Client: My target is a sensor histidine kinase from Streptococcus: TEIYYINPSLLIRAIQNILTNALEYADKQNPKIKIRVEQEGKELKIGIWNNGSEFPEEVLNNFGKLFYRMDKARSVKEQHYGIGLSFVCRVAKLHKGRVELRNRDEGAEVLITVKCIKS

My starting minibinder is: MKLDVELDFKGVDDEEVRLTLVRTIIRYIFGRFGFEVKFDDEGREIKAKPLDPDDKGSVAIRYNEKTNTFRMKFDLD

Modelled complex:
Amino acid sequence: TEIYYINPSLLIRAIQNILTNALEYADKQNPKIKIRVEQEGKELKIGIWNNGSEFPEEVLNNFGKLFYRMDKARSVKEQHYGIGLSFVCRVAKLHKGRVELRNRDEGAEVLITVKCIKS
Amino acid sequence: MKLDVELDFKGVDDEEVRLTLVRTIIRYIFGRFGFEVKFDDEGREIKAKPLDPDDKGSVAIRYNEKTNTFRMKFDLD
């Protein structure tokens, strides 16, 4: 029996932030949300997709740069996609993971990956 | 408004992870739209009721054991 070492409060809050953004940007008439949770080796991956709005191309192209700049300079990434993604990135970093953004199926997806430390 | 939410856990083998995440995500979504939920001991049967008994919205939730997928449909007119 292996034990996962995740701070559940922080992960749940990150998921809530992603869900709040997904609901805000989903199609206004027929909103659709798809949530997928997967375990791969020592990683837990949570993807949250919404229909309707896609990420602007500049956000996709510069998200890695925004993440790096947030770590060093706390720059302007909040202006593009809100305060919630900053928190999500911090939670991912605390758990030695990452956040990825992508557009697919005429919608937007945020994928958070965290590492589960087993004893 | 007709909201359609799919929650797919087919890639999760750890029961503690599944139960923790399933209950948290479902409670958050239902609470956001004015519903209280209760789960059975295994987290597979879900009962929901409006927080405000005068609320006319409705929700249907189904669980597919073969795909480990919850589907939640809210009608919030």

How does it sit?

Consultant: All structures and binding outcomes here are computed, not measured. The binder's first strand pairs with the target's strand through backbone hydrogen bonds to I33, I35 and V37, and the following loop reaches target Q39. The binder's first helix lies against target helix residues I12, I15, Q16, L19, T20 and L23. Each mutant is made from the best design so far, the incumbent.

Client: Binder helix residues V17 and R32 touch target L44 and L23, respectively. Claim: V17A/R32K is a better predicted binder than the start. Agree or disagree?

Consultant: Disagree; it is predicted to bind far worse. K32 still meets target L23, but A17 has no steady partner and the loop loses contacts with target Q39, perhaps for lack of support.

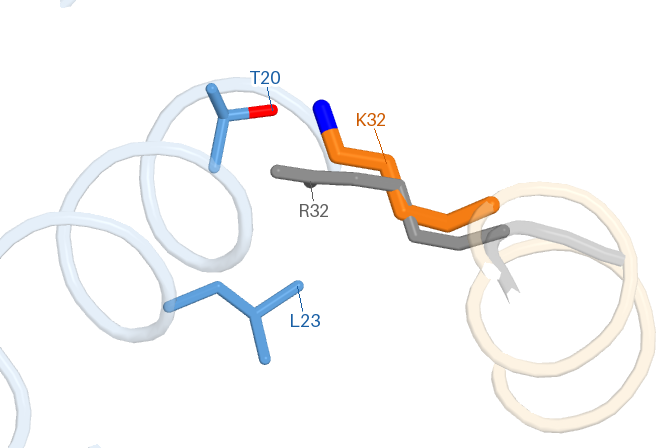
R32K beside target T20 and L23, with the old side chain gray, the new one orange and target residues blue. The close-ups each come from a single predicted structure, whose polar contacts are dashed; the description keeps to bonds found in a majority of the models.

Client: Strand residue L7 touches target I35, while helix residue Y28 touches target Q16 and L19 and hydrogen-bonds to T20. Does L7W/Y28F leave affinity intact?

Consultant: No, predicted affinity drops sharply. Both keep their packing partners, but phenylalanine lacks the hydroxyl for target T20, and loop bonds to target Q39 disappear. Either loss could matter.

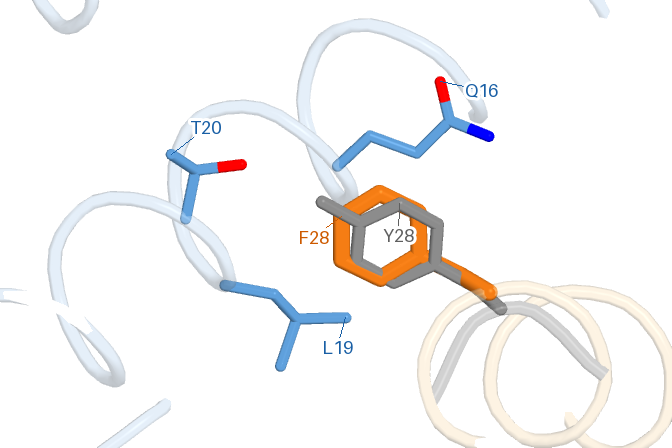
Y28F beside target Q16, L19 and T20.

Client: Helix residue I25 rests on target I15 and I35, and R32 on target L23. What does I25L/R32W do to the strength of the complex?

Consultant: It greatly weakens the modelled complex. W32 covers target T20 and L23, but L25 only grazes target I15 and V37, suggesting that shape matters alongside hydrophobicity.

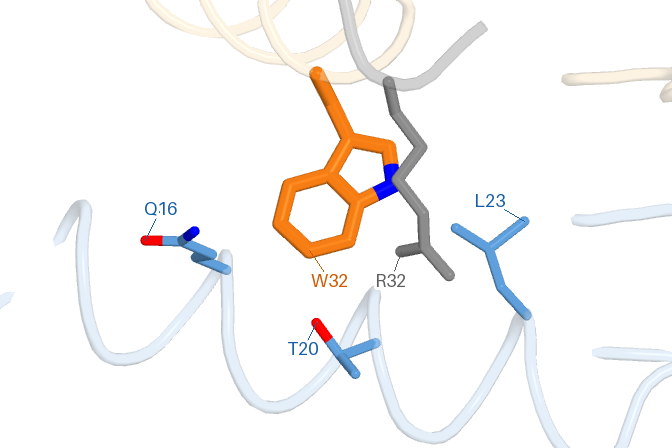
R32W beside target Q16, T20 and L23.

Client: Strand residue F9 contacts target V37, and V17 target L44. I'd welcome your opinion on whether F9V/V17I pushes affinity up or down.

Consultant: Up, by prediction, so this becomes the incumbent. V9 still meets target V37, and I17 brushes target I6. Binder K10 gains backbone bonds to target V37 and Q39 as binder G11 and V12 lose contacts. Longer strand pairing may explain the gain.

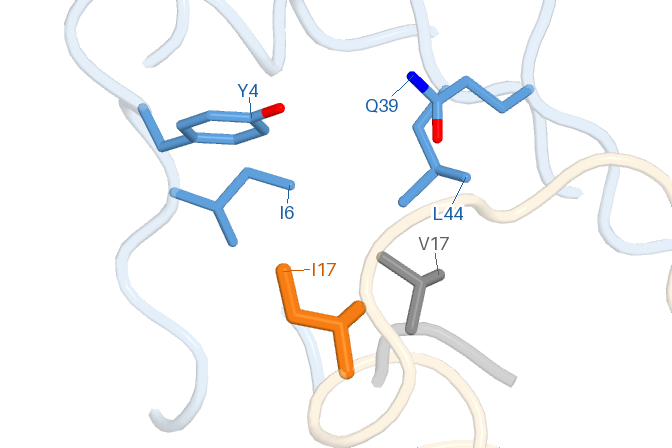
V17I beside target I6, Q39 and L44.

Client: D8 pairs with target I35 and V37, I25 touches target I15 and I35, and helix residue F33 meets target L23. Claim: D8Y/I25D/F33N beats the incumbent. Agree?

Consultant: Disagree; predicted binding is worse. Y8 adds packing against target R36 and E38, but N33 has no stable contact and D25 only skims a hydrophobic patch, where charge is probably costly.

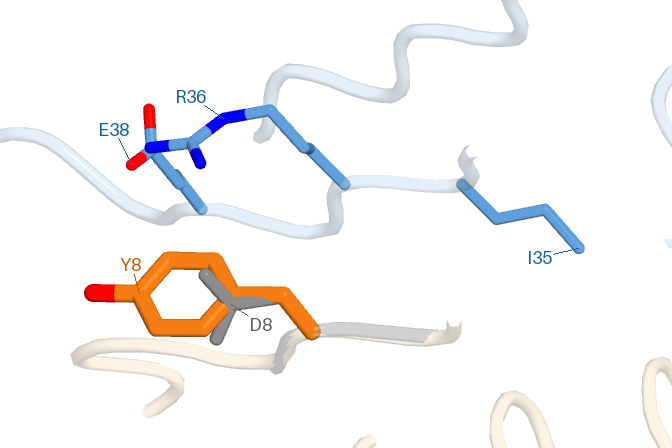
D8Y beside target I35, R36 and E38.

Client: On the strand, L3 touches target L23 and P31, and V5 target I33; helix residue I29 grazes target I35. Does L3I/V5L/I29V preserve affinity?

Consultant: No, computed affinity drops. I3 loses target L23, L5 keeps target I33, and V29 brushes target L19. Binder K10 loses its backbone bonds, so the strand may sit less well.

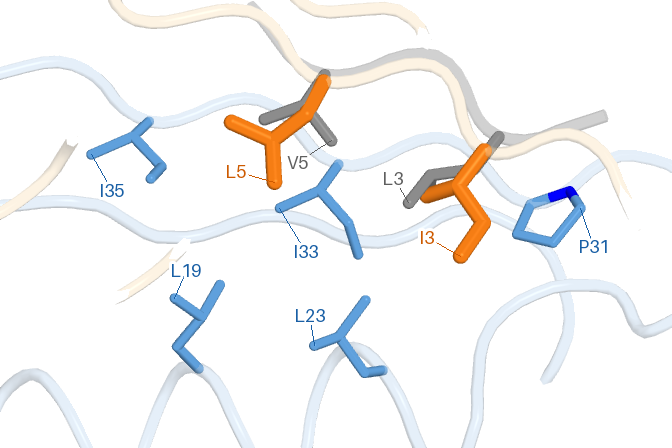
L3I/V5L beside target L23, P31 and I33.

Client: L3 meets target L23 and P31, L7 target I35, and I25 target I15 and I35. What does L3I/L7F/I25A do to the complex?

Consultant: It is predicted to weaken it greatly. F7 adds target V37, but I3 again loses target L23, and A25 scarcely reaches target L19 and I35, probably leaving a cavity.

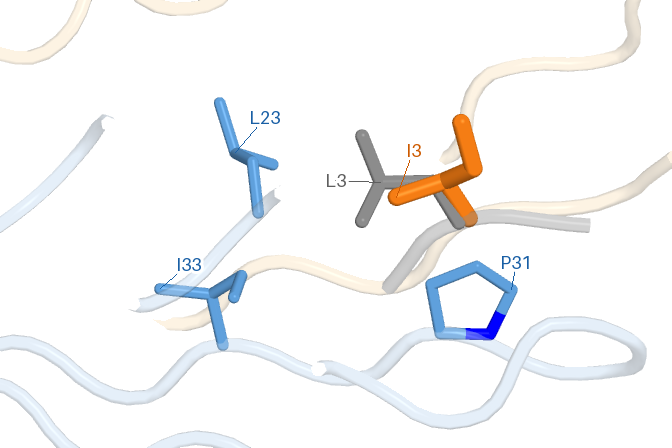
L3I beside target L23, P31 and I33.

Client: E6 pairs with target I33 and I35, L7 touches target I35, and R32 target L23. Does E6D/L7D/R32K push affinity up or down?

Consultant: Far down in the prediction, with no reliable bound arrangement. Aspartate generally suits strands poorly, and D7 would put charge against hydrophobic target I35.

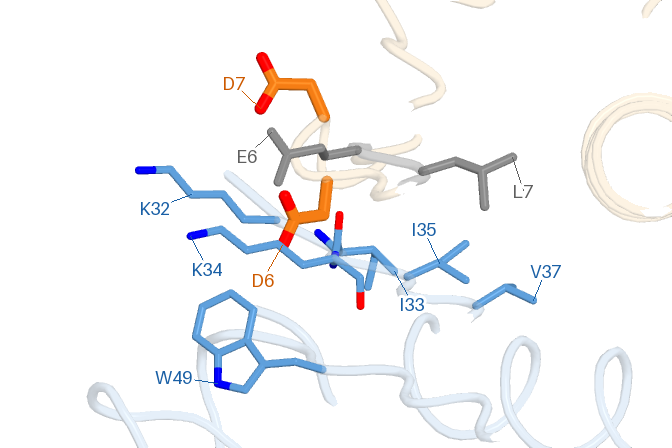
E6D/L7D overlaid on the incumbent's pose, beside target I33, K34 and I35.

Client: K2 makes a backbone bond to target Q29, V9 touches target V37, and binder helix residue T20 grazes target I12. Claim: K2L/V9K/T20L binds better. Agree?

Consultant: Disagree; it is expected to bind far worse and cannot be placed confidently. Lysine facing nonpolar target V37 is one plausible cause.

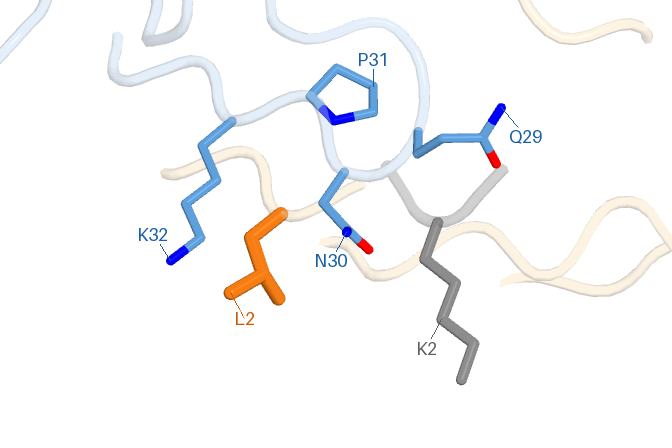
K2L overlaid on the incumbent's pose, beside target Q29, N30 and P31.

Client: Terminal M1 rests on target P31 and V9 on target V37, while helix residue L21 skims target L11, I15, V37 and L44. Does M1E/V9E/L21K leave affinity intact?

Consultant: No, predicted affinity falls steeply, and the binder's placement is uncertain. Charges at binder positions 9 and 21 would probably have to shed water against a greasy surface.

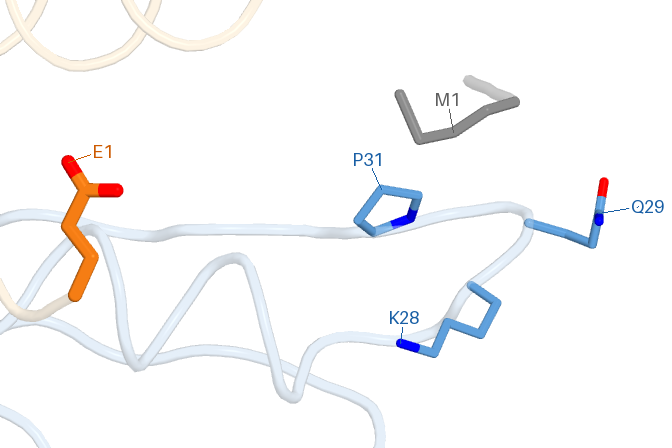
M1E overlaid on the incumbent's pose, beside target K28, Q29 and P31.

Client: L7 touches target I35, I25 target I15 and I35, and Y28 target Q16, L19 and T20. What does L7M/I25F/Y28W do to binding strength?

Consultant: It weakens modelled binding greatly. M7 keeps its partner and F25 adds target I46, but W28 loses the bond to target T20. Binder K2 and K10 lose backbone bonds, perhaps because the larger rings displace the strand.

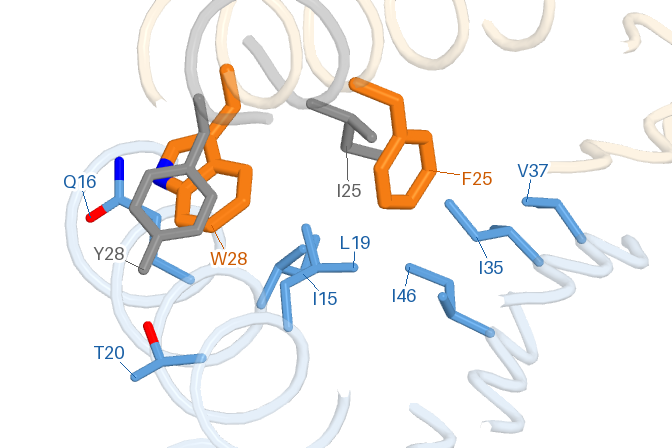
I25F/Y28W beside target I15, L19, T20 and I46.

Client: The backbone of K2 bonds to target Q29, and that of E6 to target I33 and I35. Your opinion on K2I/E6T: affinity up or down?

Consultant: Down, as computed. T6 keeps the pairing, while I2 merely brushes target N30 and P31. Losing the bond to target Q29 may fray the strand's end.

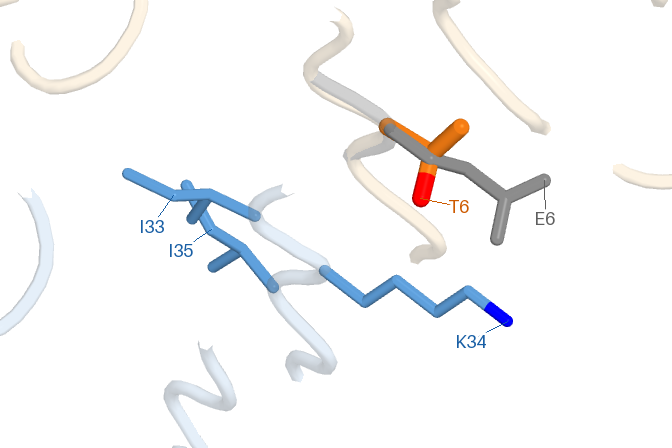
E6T beside target I33, K34 and I35.

Client: E6 pairs with target I33 and I35, helix residue T24 touches target I12, and F33 target L23. Claim: E6I/T24A/F33Q is a better binder. Agree?

Consultant: Agree; it is predicted to bind better and becomes the incumbent. Binder I6 and A24 keep those contacts, Q33 only grazes target L23, and R32 gains a hydrogen bond to target T20. Isoleucine favors strands and alanine helices, which may help, though no substitution can be credited alone.

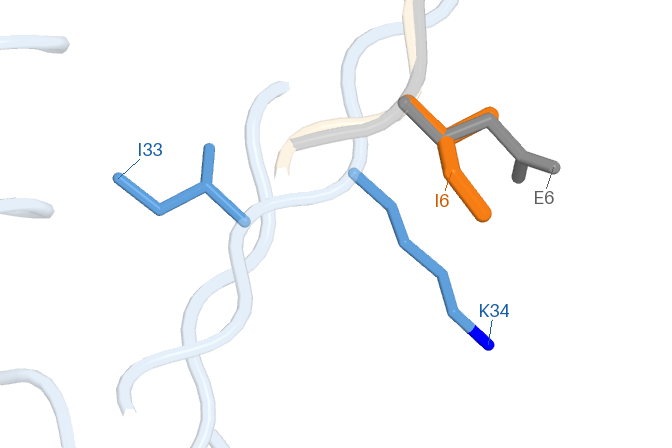
E6I beside target I33 and K34.

Client: Loop residue D13 bonds to target Q39, L21 now rests on target L11, and Q33 grazes target L23. Does D13N/L21R/Q33L preserve affinity?

Consultant: No, predicted affinity plunges, and no dependable complex emerges. Arginine at binder position 21 probably suits its hydrophobic surroundings poorly.

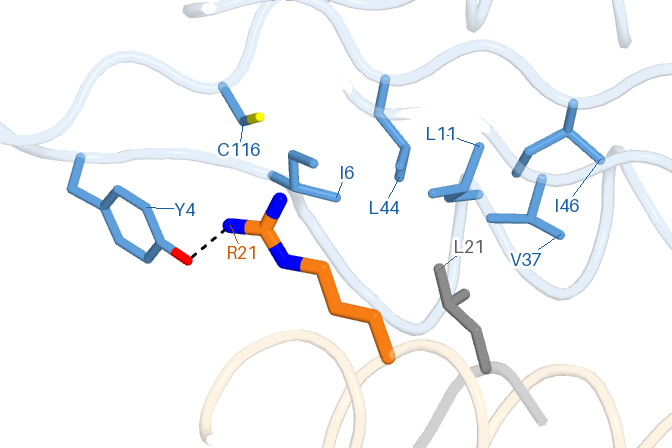
L21R beside target L11, V37 and L44.

Client: L7 contacts target I35, and I17 brushes target I6. What does L7I/I17Y do to the complex?

Consultant: It weakens it in the prediction. I7 keeps its partner, and Y17 lies against target I6, P8 and L44. Binder L21 loses target L11, however, so the added packing may come at a neighbor's expense.

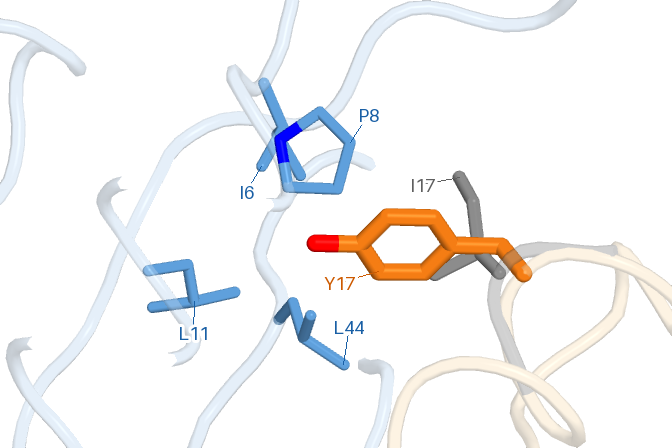
I17Y beside target I6, P8, L11 and L44.

Client: Binder I6 pairs with target I33 and I35, and I17 grazes the target's own I6. Does I6L/I17K move affinity up or down?

Consultant: Far down, by prediction. L6 stays paired and K17 just reaches target I117, but backbone bonds to target Q29 and V37 are lost from binder K2 and K10. Leucine's weaker strand preference or the new charge could be responsible.

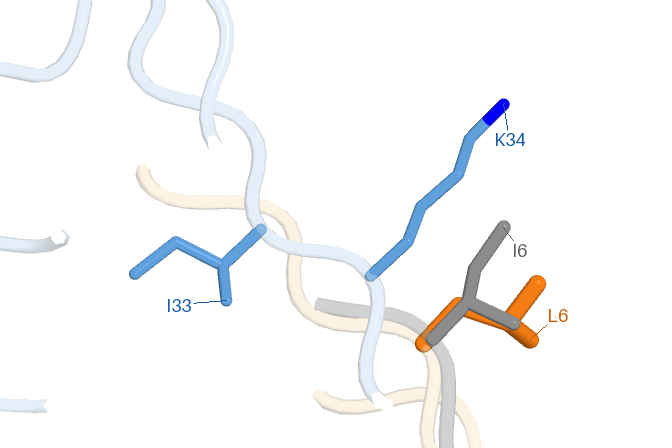
I6L beside target I33 and K34.

Client: V5 touches target I33, and Y28 target Q16, L19 and T20. Claim: V5Y/Y28R beats the incumbent. Agree?

Consultant: Disagree; computed binding is far worse. Y5 keeps its partner, while R28 hydrogen-bonds to target Q16 but loses target L19 and T20. Arginine seems a poor stand-in for the ring and hydroxyl.

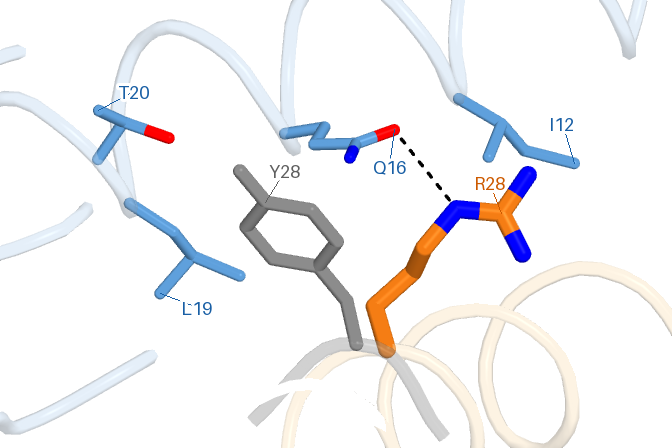
Y28R beside target Q16, L19 and T20.

Client: D8 pairs with target I35 and V37, I25 meets target I15 and I35, and Y28 target Q16, L19 and T20. Does D8N/I25L/Y28M leave affinity intact?

Consultant: No, expected affinity drops sharply. N8 stays paired, but L25 loses target I15. M28 touches target I15, Q16 and L19, which apparently cannot offset lost hydrogen bonds to target T20, Q29 and Q39.

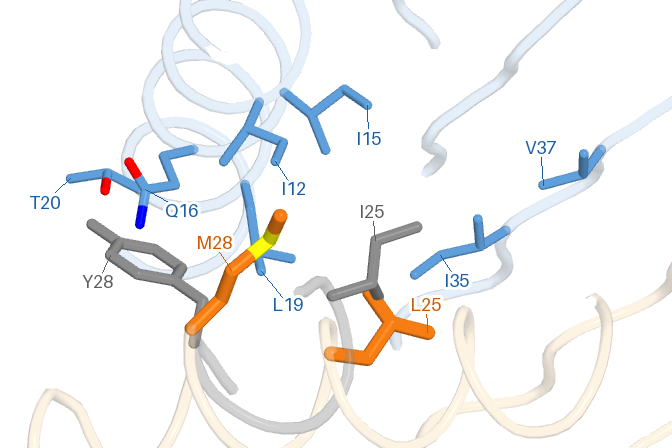
I25L/Y28M beside target I15, L19, T20 and I35.

Client: Which design is best overall?

Consultant: The one carrying E6I/F9V/V17I/T24A/F33Q. It has a confidently modelled interface and is predicted to bind far better than the start: MKLDVILDVKGVDDEEIRLTLVRAIIRYIFGRQGFEVKFDDEGREIKAKPLDPDDKGSVAIRYNEKTNTFRMKFDLD

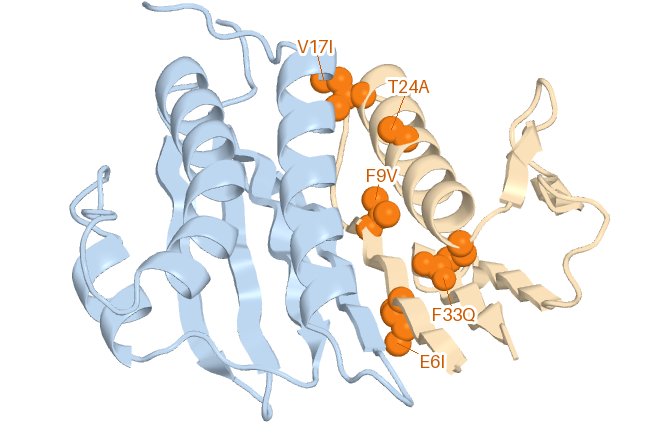
The whole final complex, target pale blue and binder pale orange, with side chains that differ from the start as orange spheres.

Client: What does this target want from a binder?

Consultant: The predictions favor a strand whose backbone pairs along target Q29 to Q39, with moderately sized hydrophobic side chains at binder L3, V5 and L7 covering target L23, P31, I33 and I35. On the binder helix, they favor nonpolar L21, A24, I25 and I29 against target L11, I12, I15 and L19, respectively, with Y28 and R32 both packing and hydrogen-bonding to target T20.

They disfavor charge at binder positions 7, 9, 17, 21 and 25, reshaping I25, replacing Y28, and bulk that costs backbone pairing. Because every mutant combines substitutions, these preferences for individual positions remain inferences.